Fv variants against molybdopterin synthase subunit MoaD

The target is the molybdopterin synthase subunit MoaD from Halanaerobium.

Target sequence: MALKVKFYSLFRINLKSSGTEYELDNEITIAELIEKLDQEYDGYFTQKLLEEDRSISAGAIILVNGHNVLHLDQLETKISNQDIVTLFPPSAGG

Starting Fv, numbered sequentially along each chain: VH: EVQLVQSGAEVKKPGSSVKVSCKASGYTFTDYLISWVRQAPGQGLEWMGEIDSEDGTAYYAQKFQGRVTITADESTSTAYMELSSLRSEDTAVYYCARSPRIFYVLDYWGQGTLVTVSS VL: NFMLTQPHSVSESPGKTVTISCTRSSGNIGVYDIQWYQQRPGSAPTTVIYRTSERPSGVPDRFSGSIDSSSNSASLTISGLKTEDEADYYCQSMSYILYVMVFGGGTKLTVL

The predicted pose of the binder on its target:
Amino acid sequence: MALKVKFYSLFRINLKSSGTEYELDNEITIAELIEKLDQEYDGYFTQKLLEEDRSISAGAIILVNGHNVLHLDQLETKISNQDIVTLFPPSAGG
Amino acid sequence: EVQLVQSGAEVKKPGSSVKVSCKASGYTFTDYLISWVRQAPGQGLEWMGEIDSEDGTAYYAQKFQGRVTITADESTSTAYMELSSLRSEDTAVYYCARSPRIFYVLDYWGQGTLVTVSS
Amino acid sequence: NFMLTQPHSVSESPGKTVTISCTRSSGNIGVYDIQWYQQRPGSAPTTVIYRTSERPSGVPDRFSGSIDSSSNSASLTISGLKTEDEADYYCQSMSYILYVMVFGGGTKLTVL
Repeated sequence: MALKVKFYSLFRINLKSSGTEYELDNEITIAELIEKLDQEYDGYFTQKLLEEDRSISAGAIILVNGHNVLHLDQLETKISNQDIVTLFPPSAGG
Repeated sequence: EVQLVQSGAEVKKPGSSVKVSCKASGYTFTDYLISWVRQAPGQGLEWMGEIDSEDGTAYYAQKFQGRVTITADESTSTAYMELSSLRSEDTAVYYCARSPRIFYVLDYWGQGTLVTVSS
Repeated sequence: NFMLTQPHSVSESPGKTVTISCTRSSGNIGVYDIQWYQQRPGSAPTTVIYRTSERPSGVPDRFSGSIDSSSNSASLTISGLKTEDEADYYCQSMSYILYVMVFGGGTKLTVL
């Protein structure tokens, strides 16, 4: 039983990885998932997905089970084991 | 062998500035970040900021914003921390330490540089 | 921002086991890596645990790290205590969203 995280677009290319999995002890938020990924990838996900005011960057896409978090609770959207989170970075300048 | 060798101890007057150097060897300088951590006498460790040696981007703890400048010179594999407007409470040992780009940890530390601020 | 709280001191006899706690003031500790550093008097700190439970090469397996989600804390456990383990121990964590690195206040371990 795991939370699945899929990397798409430039995440997949630049990290040379299609994703990762976490076994969670409890429900976490999307913000907490970004922090967890940053621990492994040296802050890369915050850099690509968030603005300095901690809003989601224009052009970034975060899906929970196929639903864009902009239509949910954004960074406070709750996730747990067996959920699938999909991450697309902005296409900065092409 | 990885080494971080820091400049020698300094005695400074209040209101002046100090610049501590940290020369790295035994690894590719641009593959790692350099953090600066200080420790006042009898006190704990306090993070000041860090620099990405590849592109020169520095990050600062809010407490030191405006007083600290962290730089790196790739050609000499050396990082620098400059602290301005010194006060007596800035008396401390200043450490540089290296962090990998994955799995944050301060894995190698310099020997420390004592900076004493006295009138 | 957040704080990491450690006991000021702990003591135990040689051969016994000691546990040093590190409690996070806010945010779920399970989403963060916790590092542990050992500092002997007059020396720079050295890493004994990183990524919450991993030992660097050269660190004895009697050092271990864990978390407890219910108390929102991490623990450094040292079994088979030796007099050479007498040192200050600091936990540390990094928040990339806040871009801040925080050390715990430190714990002085005395081996009696």

All structures and binding outcomes here are computer predictions, not measurements.

The first step is heavy-chain S99->R in CDR-H3, and predicted binding is greatly improved. Neither residue keeps a steady contact with the target, so the effect is probably indirect. Heavy-chain I102 and Y104 now rest against target D42 and Q39 respectively, and light-chain N28 hydrogen-bonds to target E32, while CDR-L3 gives up contacts with target Q39 and D42. This variant becomes the baseline.

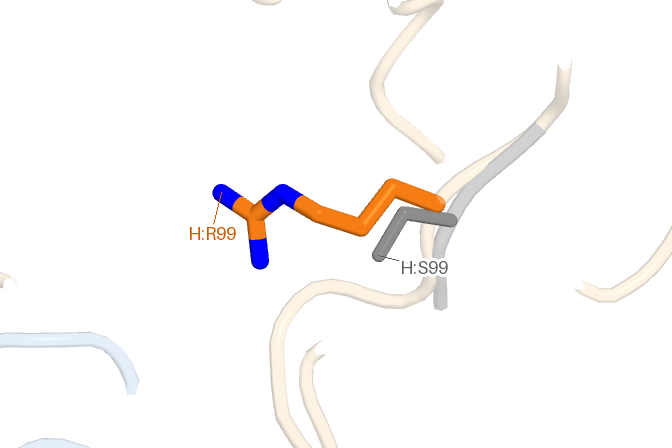
Heavy-chain S99->R with the old binder laid onto the new pose, old side chain gray and new orange; target residues, blue in close-ups, are too distant to appear. Here and below, any dashes link polar atoms that lie close in one sampled model; the description keeps to bonds found in a majority of the models.

Light-chain Y96->D, in CDR-L3, ranks far worse. The tyrosine lies against target D38, G43 and T46, hydrogen-bonds to Q47 and makes a backbone hydrogen bond to E35. With aspartate, the Fv cannot be placed reliably, plausibly because a broad ring gives way to a negative charge beside an acidic helix. Y96 stays.

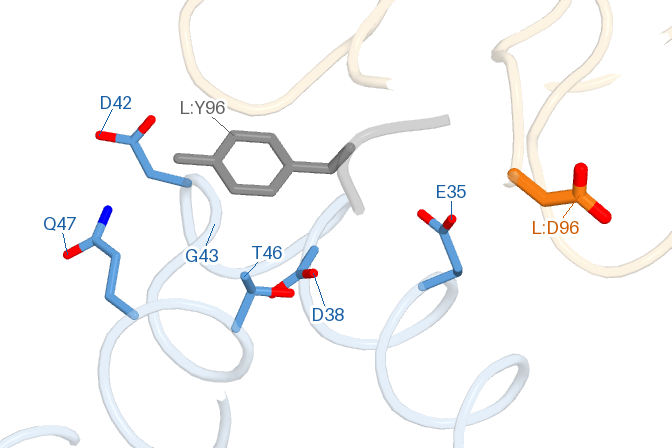
Light-chain Y96->D laid onto the earlier pose, with target E35, D38, D42, G43, T46 and Q47.

In CDR-L1, light-chain Y32->M is predicted to be very damaging. Tyrosine sits against target E35, while methionine touches both E35 and Q39, and further contacts appear elsewhere on the light chain. These gains do not explain the drop, and the baseline keeps its tyrosine.

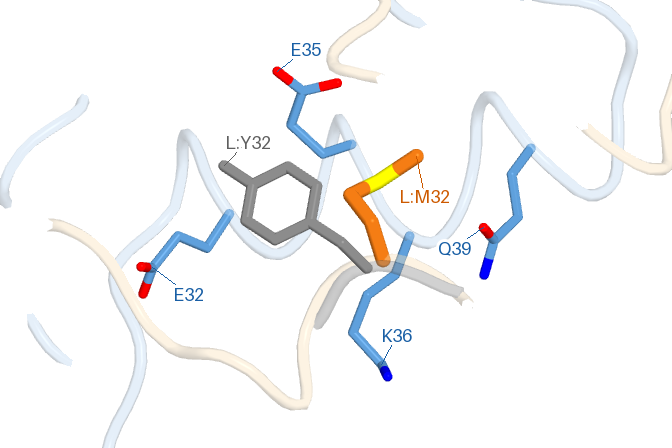
Light-chain Y32->M beside target E32, E35, K36 and Q39.

Heavy-chain R101->Q, in CDR-H3, sharply reduces predicted binding. The arginine leans on target D42, where a positive side chain complements the carboxylate. The shorter, neutral glutamine yields no dependable model of the complex, which suggests that charge or reach matters here. R101 is retained.

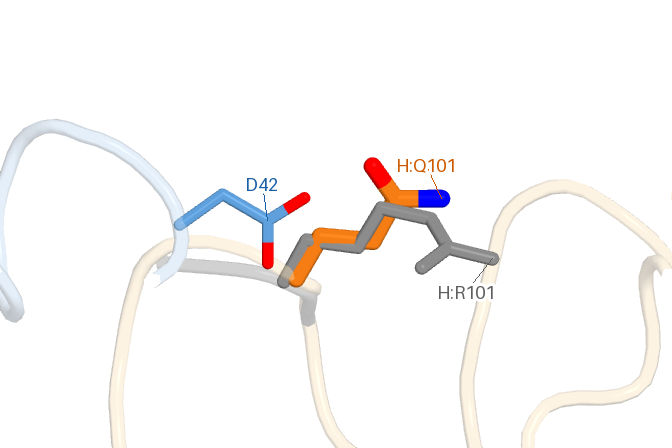
Heavy-chain R101->Q laid onto the earlier pose, with target D42.

The next step, light-chain D33->E in CDR-L1, ranks much worse. Both residues touch target Q39 and make a backbone hydrogen bond to it, so the contacts offer no explanation. Even a mutation that keeps the charge and adds only a methylene can be costly, and this one is left behind.

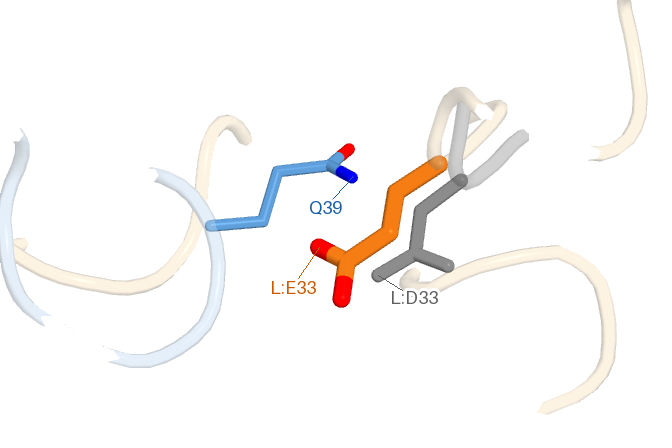
Light-chain D33->E next to target Q39.

Light-chain N28->Y/Y32->H changes two CDR-L1 positions, and predicted binding is greatly reduced. In the baseline, N28 contacts target I28 and E32 and hydrogen-bonds to E32 through both side chain and backbone, while Y32 meets target E35. The variant has no trustworthy pose. A bulky ring may be unable to reproduce the asparagine's polar fit, but the blame cannot be assigned to either mutation alone. Neither is kept.

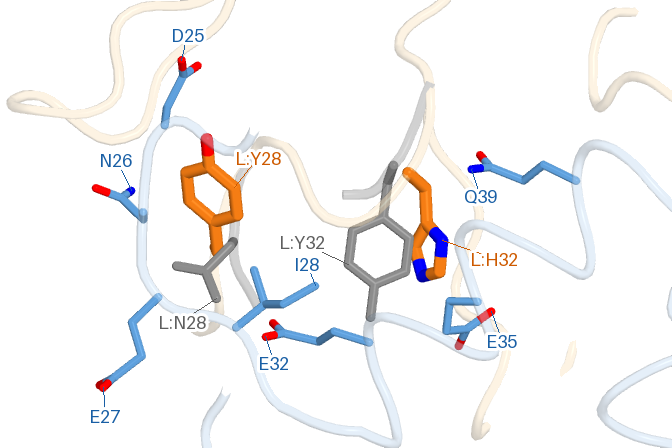
Light-chain N28->Y/Y32->H laid onto the earlier pose, with target residues including I28, E32, E35 and Q39.

With heavy-chain L33->Y/F103->N, in CDR-H1 and CDR-H3, predicted binding is improved. Leucine has no lasting target contact, whereas the longer tyrosine, with its hydroxyl, lies against target D42 and hydrogen-bonds to it. Position 103 only grazes target Q39 before and after. Meanwhile, heavy-chain I102 leaves target D42 and light-chain I97 leaves target A31. The new hydrogen bond is a possible cause, though this step does not separate the mutations. Both enter the baseline.

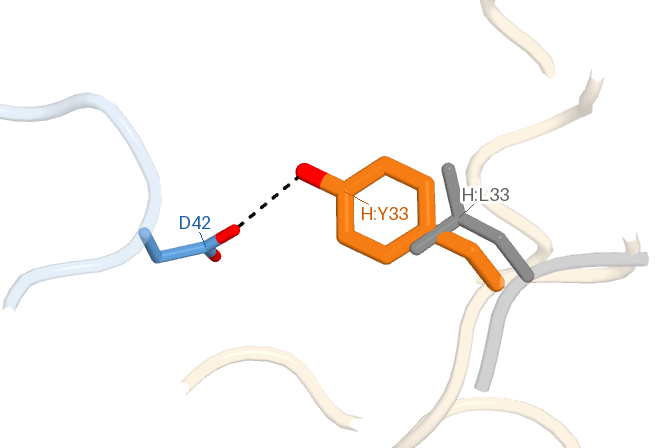
Heavy-chain L33->Y with target D42.

Heavy-chain Y104->T, in CDR-H3, ranks better. The tyrosine presses on target Q39, which the smaller threonine hardly reaches. On the light chain, N28 gains a hydrogen bond to target N26, M94 regains its backbone bond to target Q39, and Y96 trades target T46 for D42. Backbone bonds from light-chain G30 and V31 to target K36 and Q39 are lost. Removing bulk may let the light chain settle more favorably, and T104 is carried forward.

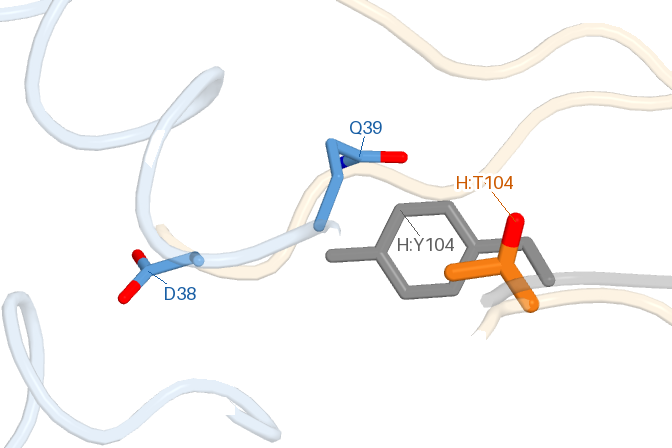
Heavy-chain Y104->T near target D38 and Q39.

Light-chain Y96->N, in CDR-L3, is predicted to be highly damaging. Asparagine keeps the backbone bond to target E35 and the contact with D38, but falls short of D42 and G43. Since a neutral residue fares badly here, as aspartate does, losing the ring's broad surface is the likely common problem. The baseline stands.

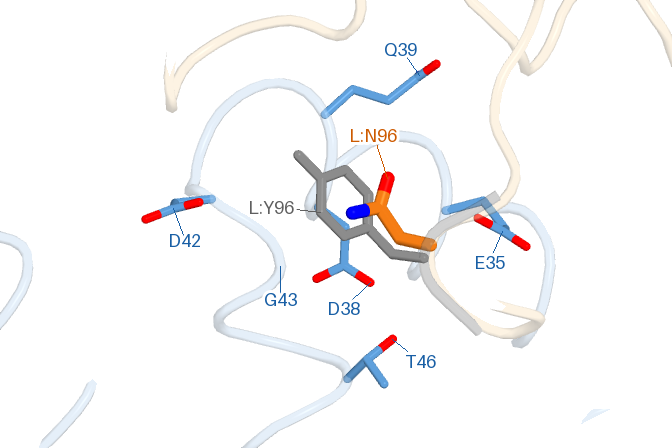
Light-chain Y96->N among target E35, D38, Q39, D42, G43 and T46.

In CDR-H1, heavy-chain Y33->E ranks far worse. The tyrosine's packing and hydrogen bond with target D42 are replaced by a carboxylate close to that aspartate, where repulsion is expected. New contacts, including a salt bridge from heavy-chain R99 to target D42, do not make up the loss, so the mutation is dropped.

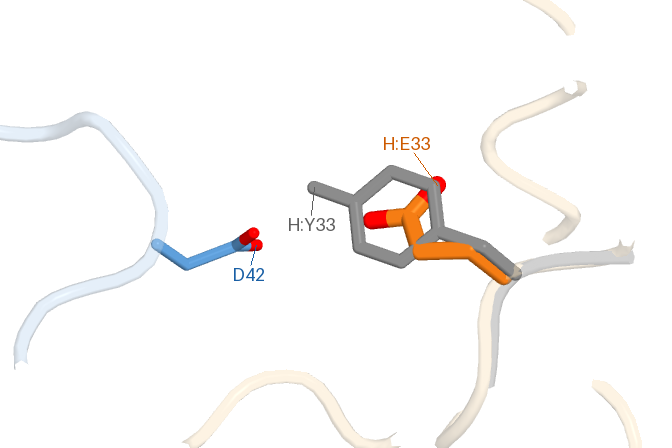
Heavy-chain Y33->E beside target D42.

Heavy-chain T104->P, in CDR-H3, leaves predicted binding essentially unchanged. Proline, like threonine, only brushes target Q39, and light-chain Y96 picks up a contact with that residue. This fits the idea that compactness matters more here than threonine's hydroxyl. The baseline keeps T104.

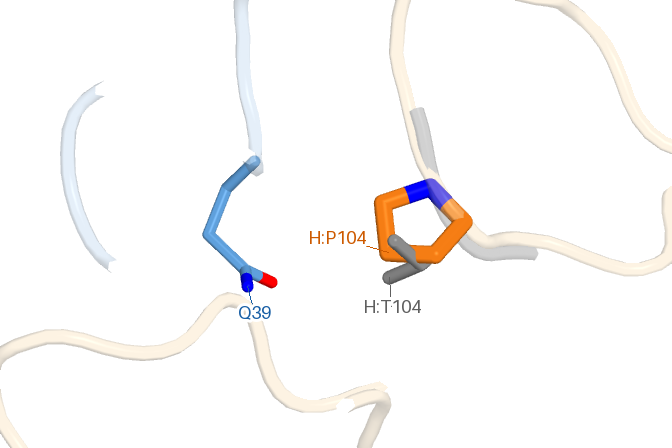
Heavy-chain T104->P near target Q39.

For light-chain V31->R/I97->W, in CDR-L1 and CDR-L3, predicted binding is strongly reduced. Valine nestles against target I28, E32 and K36. Isoleucine fits a largely hydrophobic patch formed by target A31, I34, E35, L50 and R54, with a backbone bond to E35. No reliable complex emerges with the much larger replacements. Crowding at either site could be responsible, and both mutations are discarded.

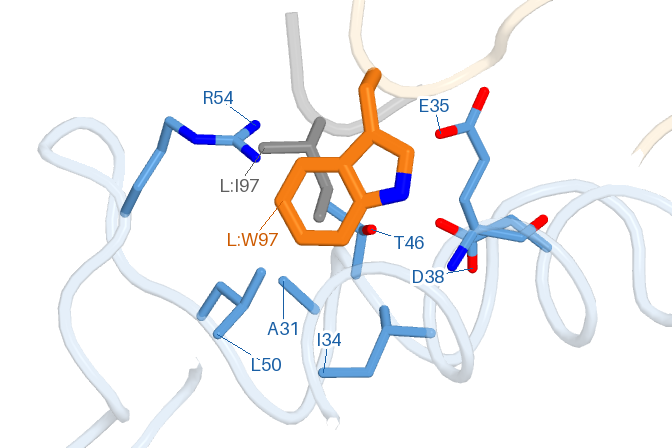
Light-chain I97->W with target residues including A31, I34, E35, L50 and R54.

Heavy-chain R101->E, in CDR-H3, ranks worse. In this baseline the arginine lies against target D42 and forms a salt bridge with it, whereas glutamate brings a like charge close. Heavy-chain R99 takes over the salt bridge and light-chain Y96 hydrogen-bonds to target D42, which may cushion the loss. The earlier glutamine mutation starts from a different baseline, so the two drops are not directly comparable. Arginine stays.

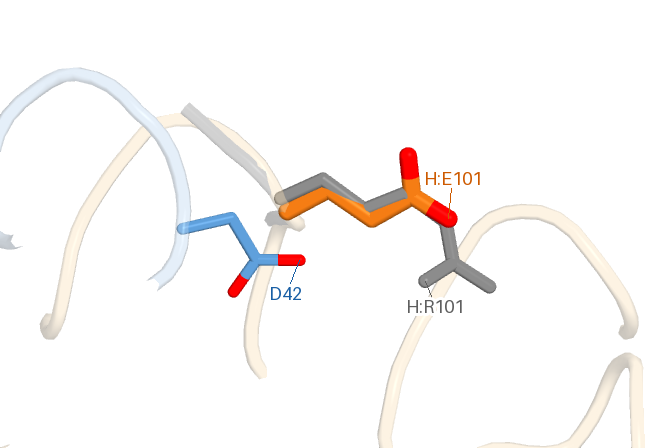
Heavy-chain R101->E next to target D42.

Heavy-chain Y33->S, in CDR-H1, reduces predicted binding. Serine holds no steady target contact, although heavy-chain R99 and light-chain Y96 again form polar bonds with target D42. The loss is milder than with glutamate, suggesting that the tyrosine contributes in its own right and that a negative charge adds a further penalty. Y33 remains.

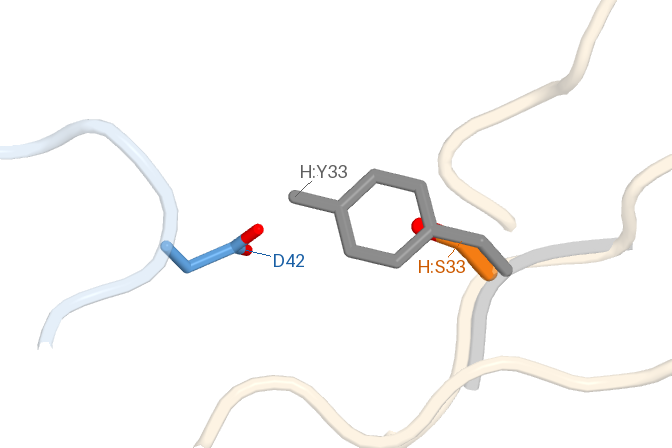
Heavy-chain Y33->S with target D42.

Light-chain G27->A, in CDR-L1, is predicted to be tolerated, ranking about level with the baseline. Either residue scarcely meets target E32, and light-chain N28 gains a contact with target I28. There seems to be room for a methyl group but little use for it, and glycine is kept.

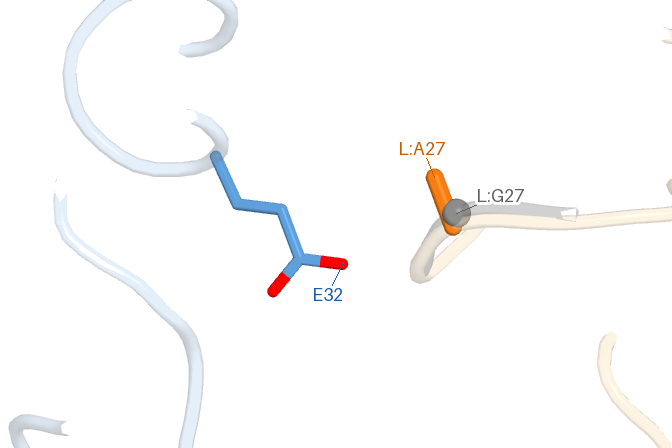
Light-chain G27->A near target E32.

The best design overall carries heavy-chain L33->Y/S99->R/F103->N/Y104->T with the original light chain. It ranks far better than the start, and its interface is predicted with confidence.

Final Fv: VH: EVQLVQSGAEVKKPGSSVKVSCKASGYTFTDYYISWVRQAPGQGLEWMGEIDSEDGTAYYAQKFQGRVTITADESTSTAYMELSSLRSEDTAVYYCARRPRINTVLDYWGQGTLVTVSS VL: NFMLTQPHSVSESPGKTVTISCTRSSGNIGVYDIQWYQQRPGSAPTTVIYRTSERPSGVPDRFSGSIDSSSNSASLTISGLKTEDEADYYCQSMSYILYVMVFGGGTKLTVL

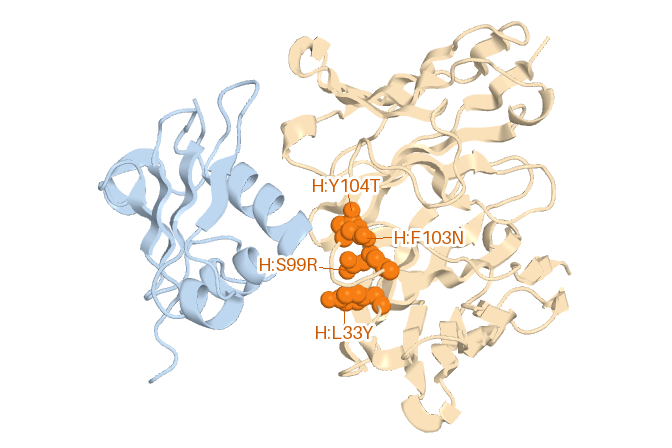
The final complex, with the target pale blue, the binder pale orange and the side chains that differ from the start as orange spheres.

The predictions favor a binder whose light chain covers the target's acidic helix from A31 to Q39. In CDR-L3, that means an aromatic ring at light-chain 96 against target D38, D42 and G43, and a branched hydrophobic residue like I97 on the patch around target I34 and L50. In CDR-L1, they favor tyrosine at 32 and aspartate at 33, alongside the polar N28 and compact V31, though the evidence for N28, V31 and I97 comes only from paired mutations. Hydrogen bonds from light-chain S69, M94 and S95 to target D25, Q39 and E35 complete this surface but are untested.

On the heavy chain, the predictions favor meeting target D42 with a hydrogen-bonding tyrosine at 33 and a positive arginine at 101. Arginine at 99 and a compact residue at 104 appear to help indirectly. The changes to avoid are negative charges near target D38 and D42, smaller replacements for the tyrosines at heavy-chain 33 and light-chain 32 and 96, and enlarging light-chain 31 and 97 together.